Scientist: The target is a periplasmic protein from Campylobacter jejuni, with this sequence: MQIISEDFNLSYSLKGGLVRSVAEGSYDGKKYSASVRIDATNLYDVENEKTGGLDTIKKELVFKISCPDNTTAGQVLSFIREKFKSNQVLNLDGSIPDNNNVVKVLTPVNYFLGVEIKKSKN

The starting minibinder is: SQRVMSRKRLERFIREENLTLEGEEERGGYNLREYLVDPSDPSRRVLAIEDLETGYFNVVEKR

Backbone model:
């Protein structure tokens, strides 16, 4: 058996969650970039074989959005807070969840800044 | 593409598409299985992520 490839790109649909920013920092000579973290519910649909409709399944995950600086992290935070306050689903691309249910967000940060780089909806 | 499937639906999909299991890893609350789609094109891969809590599989093809 070979080791699992890590470069799969997964789609996630988030409805609500706890959003916080983490400022850039330094510890023991190492620098850490700013980020935004979402403790959120991922939603996905499964066909109900008895009714023919779609059931929604929920899974709690942590999403990490790396940001180039504190200002960008603040802007990303504001975007996500507005989505959740408006009861809108946030659609993201991300990595395979790690052992701690953390997903690295692969959606370009410019999406959260209001630049026209949107994930296509089916 | 990405789909969520029951175990039975996944088993049928694997059989109908002749997928070959090439990797498996348990990762926290998940069991990951990676399949080769076509031996002549090893870049075509399917990942089945079993959520051990729900029993459903998130199935995604690498692009």
């Amino acid at each position: 058996m070979q080791i699992i490839s890590e470069d799969f790109n997964l789609s996630y649909s988030l409805k609500g969650g706890l959003v916080r920013s983490v400022a850039e920092g330094s510890y023991d000579g190492k620098k850490y970039s700013a980020s935004v973290r979402i403790d959120a519910t991922n939603l996905y649909d499964v066909e109900n074989e008895k009714t023919g409709g779609l059931d929604t399944i929920k899974k709690e995950l942590v999403f990490k959005i790396s940001c180039p600086d504190n200002t960008t992290a603040g802007q990303v935070l504001s975007f996500i807070r507005e989505k959740f306050k408006s009861n809108q689903v946030l659609n993201l691309d991300g990595s395979i969840p790690d052992n701690n249910n953390v997903v690295k967000v692969l959606t370009p940060v410019n999406y959260f800044l209001g630049v026209e780089i949107k994930k296509s909806k089916n | 593409s990405q789909r969520v499937m029951s175990r039975k639906r996944l088993e049928r999909f694997i059989r109908e598409e002749n997928l070959t299991l090439e990797g498996e890893e348990e990762r926290g609350g998940y069991n990951l299985r990676e399949y080769l789609v076509d031996p002549s094109d090893p870049s075509r891969r399917v990942l089945a992520i079993e959520d051990l809590e729900t029993g459903y599989f998130n199935v995604v093809e690498k692009r």

All structures and binding effects here are computed estimates that experiments would have to confirm.

Do the binder edits E to V at position 22, L to I at 32, E to Y at 34 and Y to F at 56 reduce its hold on the target?

Colleague: Yes, the predicted hold is reduced, so the start remains the running best. The pose shifts, binder position 32 leaves target I4 and I96, and position 34 loses its hydrogen bonds to target S5. Binder F56 still meets target V46 and I57, suggesting the trouble lies elsewhere.

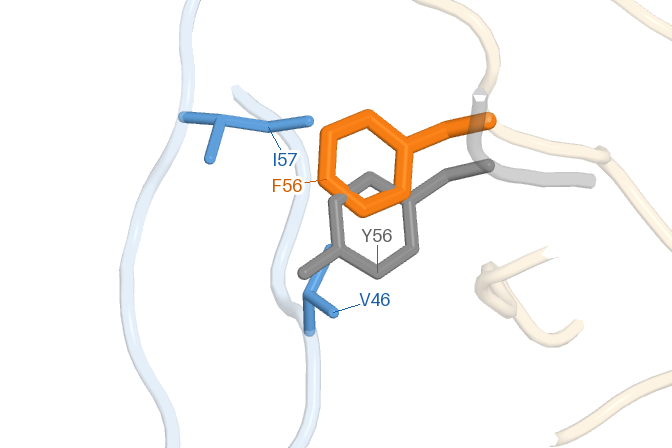
Y to F at position 56 beside target V46 and I57, with the old side chain gray, the new one orange and target residues blue. Only one of the repeated predictions is pictured each time, with dashes for its possible hydrogen bonds; the description keeps to bonds found in a majority of the models.

Scientist: Do R to L at position 33, E to H at 34, Y to W at 56 and N to L at 58 make the binder stick better?

Colleague: Yes, predicted binding improves, making this the running best. In a shifted pose, binder L33 rests on target I96, L58 on target Y44, and W56 on target V46 and I57. The added nonpolar surface may outweigh the hydrogen bonds lost at position 34, though no edit can be credited alone.

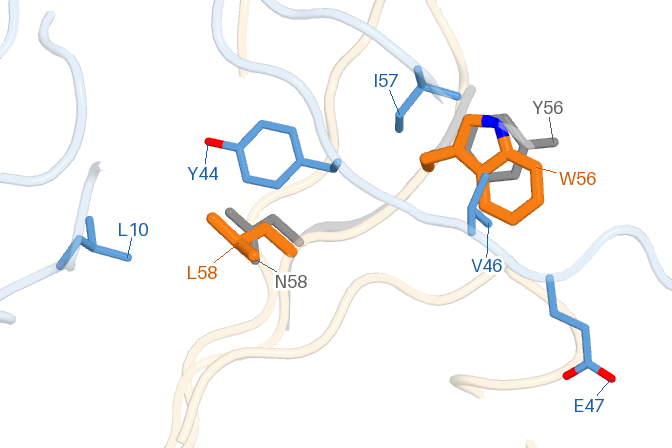
Y to W at position 56 and N to L at 58, with target Y44, V46 and I57.

Scientist: Is the variant with D to E at position 51 and K to E at 62 a poorer binder than the running best?

Colleague: Yes, it is predicted to be poorer, and is dropped. Binder E51 touches target K59 without the salt bridge D51 made, so length may matter alongside charge. Position 62 trades a backbone hydrogen bond with target D7 for one with N9, and brings negative charge near that aspartate.

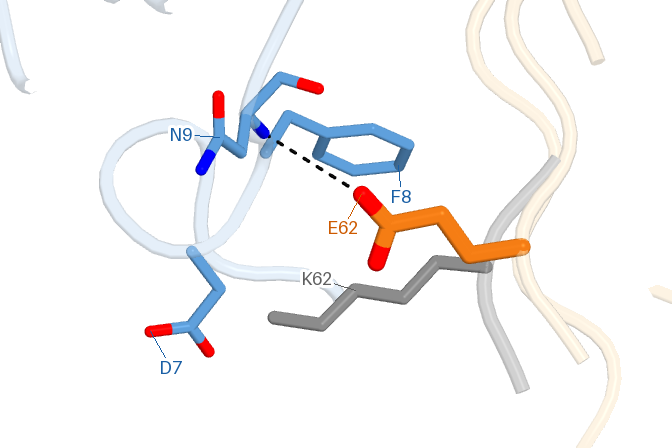
K to E at position 62, with target D7, F8 and N9.

Scientist: Say we introduce E to T at position 22, E to F at 24, Y to Q at 30 and D to Q at 51. Gain, loss or no real change?

Colleague: A large predicted loss, so none is kept. The variant cannot be placed reliably on the target. Plausible causes are removing the ring of binder Y30 from target N99, N100 and N101, and neutralizing the partner of target K59.

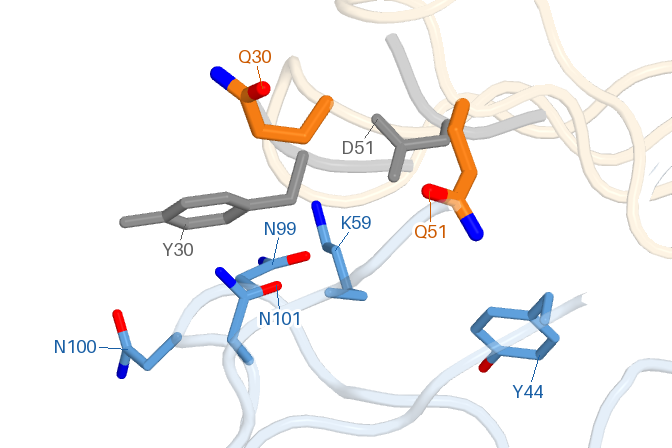
Y to Q at position 30 and D to Q at 51, with target K59, N99, N100 and N101.

Scientist: What consequence do E to I at position 25, R to Q at 45, D to G at 51 and L to N at 58 have for binding?

Colleague: Modelled binding becomes weaker, and the running best stands. Binder I25 gains target I4, while Q45 remains marginal. But G51 has no side chain to pair with target K59, and polar N58 only grazes target Y44. Those losses probably outweigh the gains.

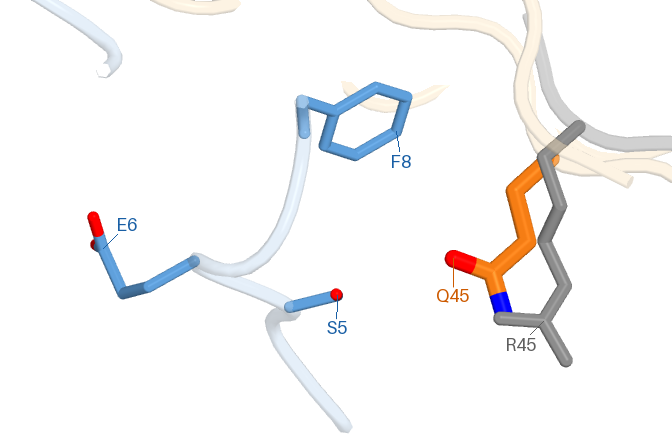
R to Q at position 45, with target S5, E6 and F8.

Scientist: Would you expect Q to H at position 2, Y to P at 35, R to M at 45 and L to F at 58 to loosen the hold?

Colleague: Yes, the predicted hold loosens greatly, and these edits are discarded. No dependable pose emerges. Binder Q2 had hydrogen-bonded to the backbone of target S11, and Y35 lay against target I4 and S5. Proline removes that aromatic surface and, lacking a backbone NH, may disrupt the third strand.

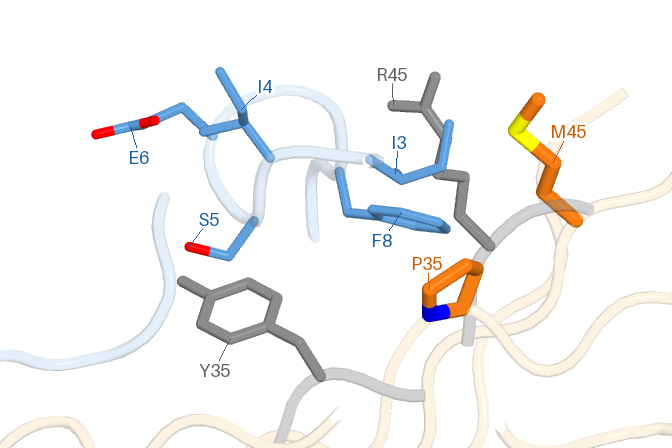
R to M at position 45 and Y to P at 35, with target I4, S5 and F8.

Scientist: Do L to W at position 58 and V to M at 60 reduce the binder's hold?

Colleague: Yes, the computed hold is reduced, so both are dropped. On the binder's fifth strand, W58 reaches target L10 and Y12 as well as Y44, and M60 keeps target F8 and L10. The contacts don't explain the decline, but they show that touching more of the target need not help.

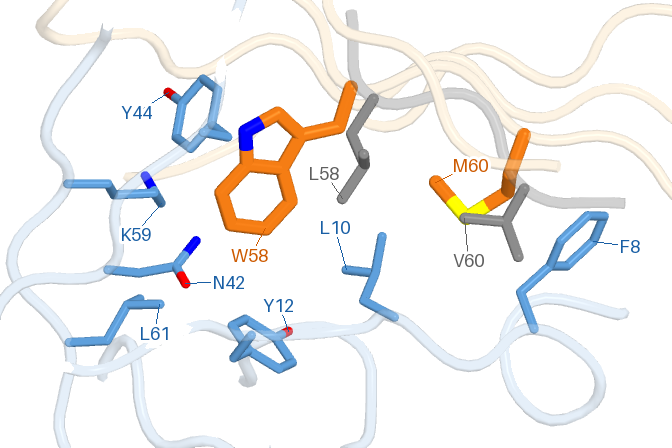
L to W at position 58 and V to M at 60, with target F8, L10, Y12 and Y44.

Scientist: Do R to K at position 45 and L to E at 47 make it stick better?

Colleague: No, predicted binding is far worse, and neither is kept. The model finds no trustworthy placement. Binder L47, on the fourth strand, had nestled against target F8 and I96. Burying a carboxylate there would be costly, a likelier cause than the conservative edit at 45.

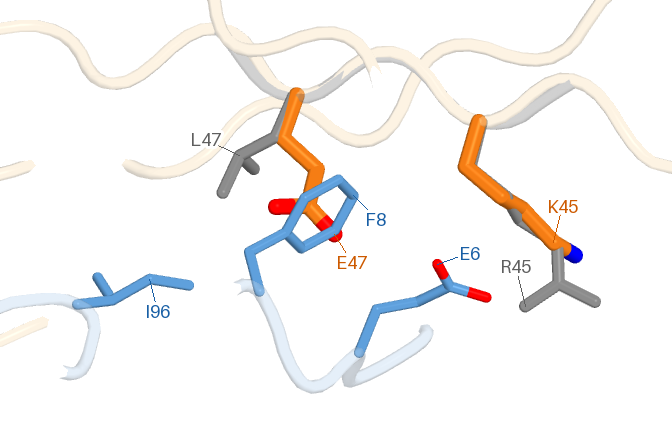
R to K at position 45 and L to E at 47, overlaid on the earlier pose, with target F8 and I96.

Scientist: Is the variant with N to R at position 31 and W to Y at 56 poorer than the running best?

Colleague: Yes, far poorer in the prediction, so it is set aside. The pose shifts, and binder R31 loses the hydrogen bonds N31 made with target K59 and N101. A long, positive side chain may sit badly beside that lysine. Binder Y56 keeps target V46 and I57, although its smaller ring could also contribute.

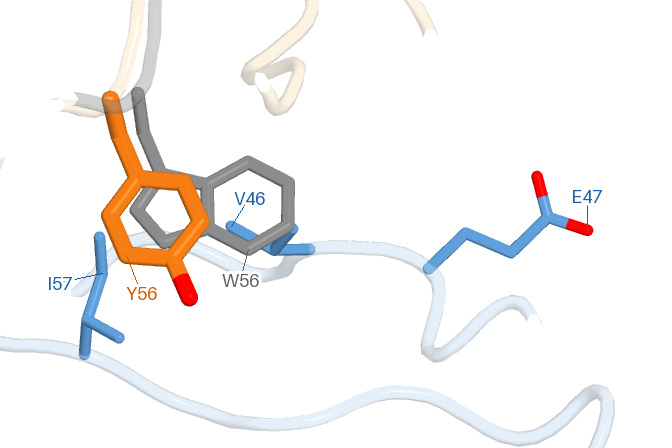
W to Y at position 56, with target V46 and I57.

Scientist: Say we put in S to N at position 6, R to P at 27, N to H at 31 and V to L at 46. Gain, loss or no change?

Colleague: A large computed loss, leaving the running best unchanged. Without a reliable pose, only the old contacts offer clues. Binder R27 had touched target D98 and hydrogen-bonded to the backbone of P97, a bond proline cannot donate. Binder H31 may also miss asparagine's bonding geometry.

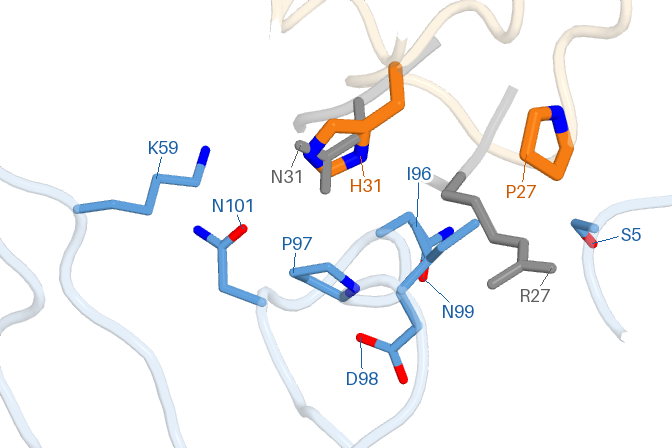
N to H at position 31 and R to P at 27, with target K59, P97, D98 and N101.

Scientist: What happens to binding with E to L at position 22, G to D at 23, E to W at 25 and Y to K at 35?

Colleague: It is predicted to become much weaker, so this step is discarded. No credible complex appears. The edited second-strand positions had only brushed the target, whereas binder Y35 rested on target I4 and S5. Losing that ring may matter, as may replacing flexible glycine.

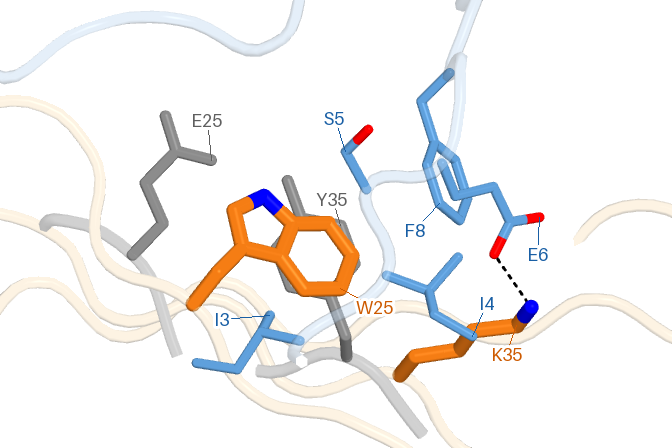
Y to K at position 35 and E to W at 25, with target I3, I4 and S5.

Scientist: Would you expect E to V at position 22 and T to F at 54 to loosen the hold?

Colleague: No, the modelled hold tightens, and both edits join the running best. Binder T54, in a loop, had no lasting contact, but F54 lies against target K58, perhaps along its hydrocarbon stem. Binder V22 stays peripheral, while S6 and K8 gain target E49. Either edit could contribute.

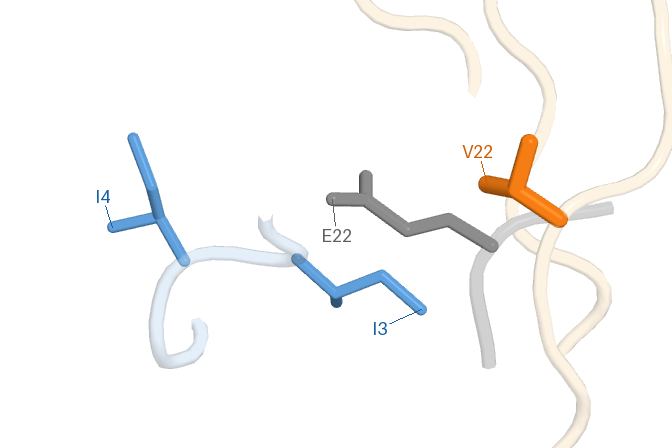
E to V at position 22, with target I3 and I4.

Scientist: Do I to V at position 14, S to K at 40 and I to V at 49 reduce the hold?

Colleague: No, the predicted hold becomes firmer, and all three carry forward. Binder V49 keeps target I96, positions 14 and 40 make no steady contact before or after, and L58 now meets target Y44 rather than L10. These contacts leave the gain unexplained.

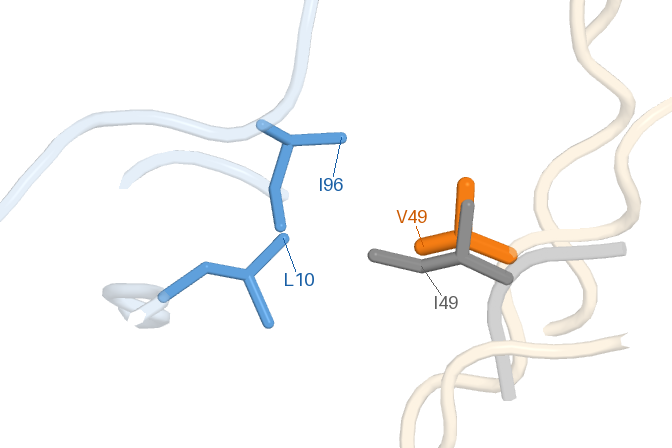
I to V at position 49, with target L10 and I96.

Scientist: Do R to N at position 9, Y to Q at 35 and F to V at 54 make the binder stick better?

Colleague: No, computed binding is far worse, so they are dropped. The binder's placement becomes uncertain. Its R9 was marginal, but Y35 covered target I3, I4 and S5, and F54 meets target I57 in the running best. Removing both rings probably strips useful packing from separate patches.

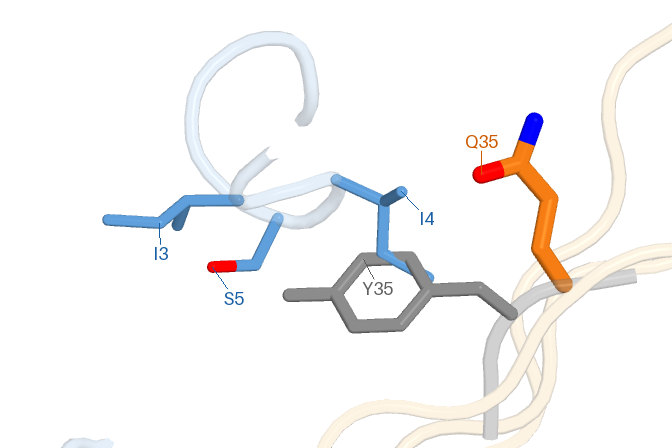
Y to Q at position 35, with target I3, I4 and S5.

Scientist: Is the variant with N to V at position 31, D to W at 51, W to I at 56 and L to Y at 58 a poorer binder?

Colleague: Yes, it is predicted to be much poorer, and is not kept. Binder V31 and W51 give up the polar bonds to target K59, and I56 leaves the target patch of Y44, V46, I57 and K59. New packing by binder W51 and Y58 apparently cannot compensate.

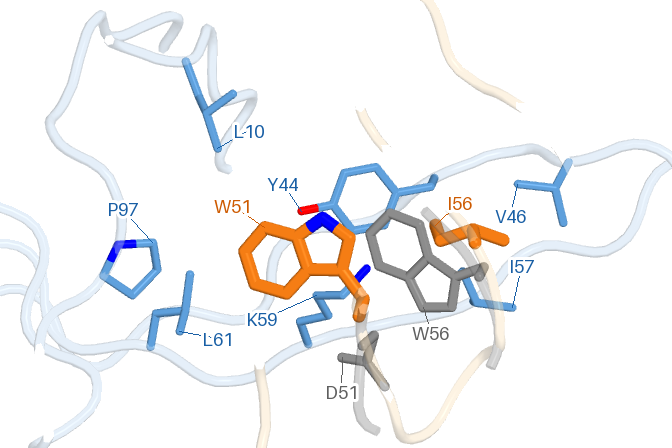
W to I at position 56 and D to W at 51, with target Y44, V46, I57 and K59.

Scientist: Say we engineer R to N at position 45, D to W at 51 and L to M at 58. Gain, loss or no real change?

Colleague: A large modelled loss, so the running best stays. There, binder R45 pairs with target D7, and D51 with target K59. Both salt bridges disappear. Binder W51 and M58 add nonpolar contacts, which seem a poor substitute for those charge pairs.

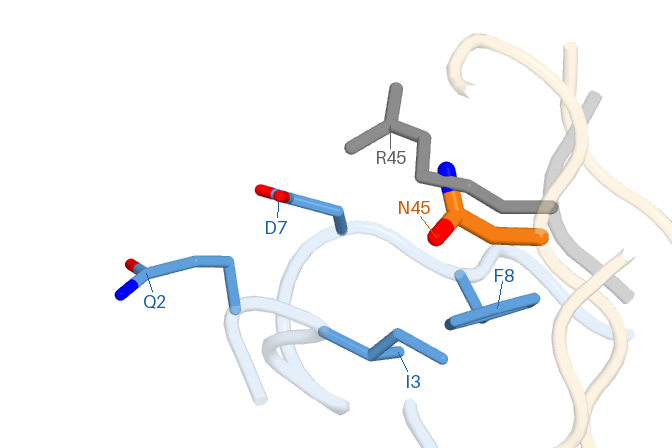
R to N at position 45, with target I3, D7 and F8.

Scientist: What consequence do V to A at position 49, F to E at 54 and W to Y at 56 have?

Colleague: Predicted binding becomes far weaker, and none carries forward. Binder A49 seems too short to reach target I96, Y56 loses target K59, and E54 sets a charge against nonpolar target I57. Binder N31 also loses its hydrogen bonds to the target, so the cause may be shared.

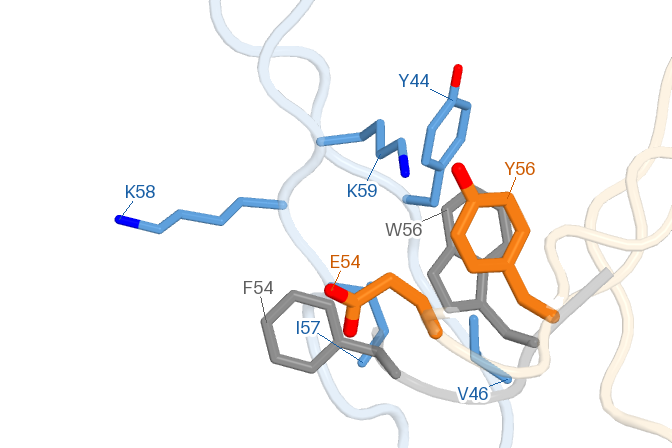
W to Y at position 56 and F to E at 54, with target Y44, V46, I57 and K59.

Scientist: Would you expect V to M at position 4 and E to D at 26 to loosen the hold?

Colleague: Yes, the computed hold loosens sharply, and both are dropped. Binder M4 keeps target Y44 and V46, and position 26 loses only a faint contact. Nearby, however, binder G28 loses its backbone hydrogen bond to target N99, and Y30 leaves target N99 and N100, suggesting an indirect effect.

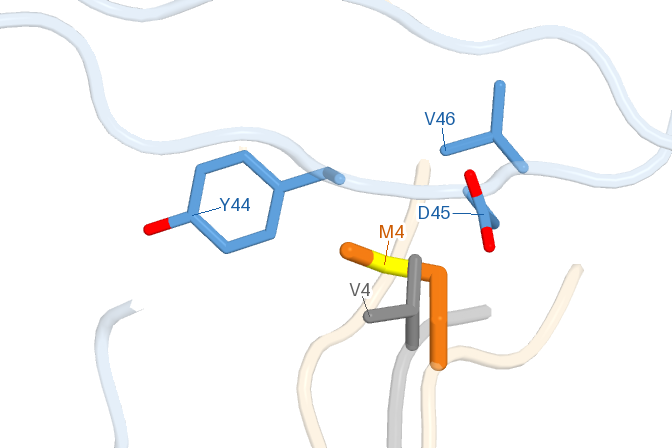
V to M at position 4, with target Y44 and V46.

Scientist: Which design is best overall?

Colleague: The one from step 13, predicted to bind far better than the start, with a confidently modelled interface. It carries V14, V22, L33, H34, K40, V49, F54, W56 and L58: SQRVMSRKRLERFVREENLTLVGEEERGGYNLLHYLVDPKDPSRRVLAVEDLEFGWFLVVEKR

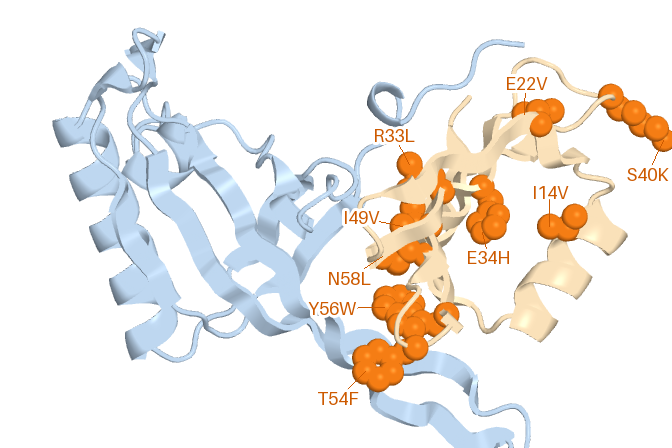
The final complex, with the target pale blue, the binder pale orange and side chains differing from the start as orange spheres.

Scientist: What does this target want from a binder?

Colleague: Since the edits came in groups, individual preferences are inferences. The predictions favor aliphatic side chains at binder positions 33, 47, 49 and 60, covering the target surface of F8, L10 and I96. They favor binder W56, flanked by V4, F54 and L58, over target Y44, V46 and I57, with binder Y35 against target I3 to S5 and Y30 against target N99 to N101.

Around that packing, they favor well-matched polar partners: binder D51 and N31 for target K59, and binder R45 and K62 for target D7. They disfavor charge at binder position 47, proline in the strands, loss of the contacting aromatic rings, extra bulk at 58 and 60 together, and trading salt bridges for more hydrophobic contact.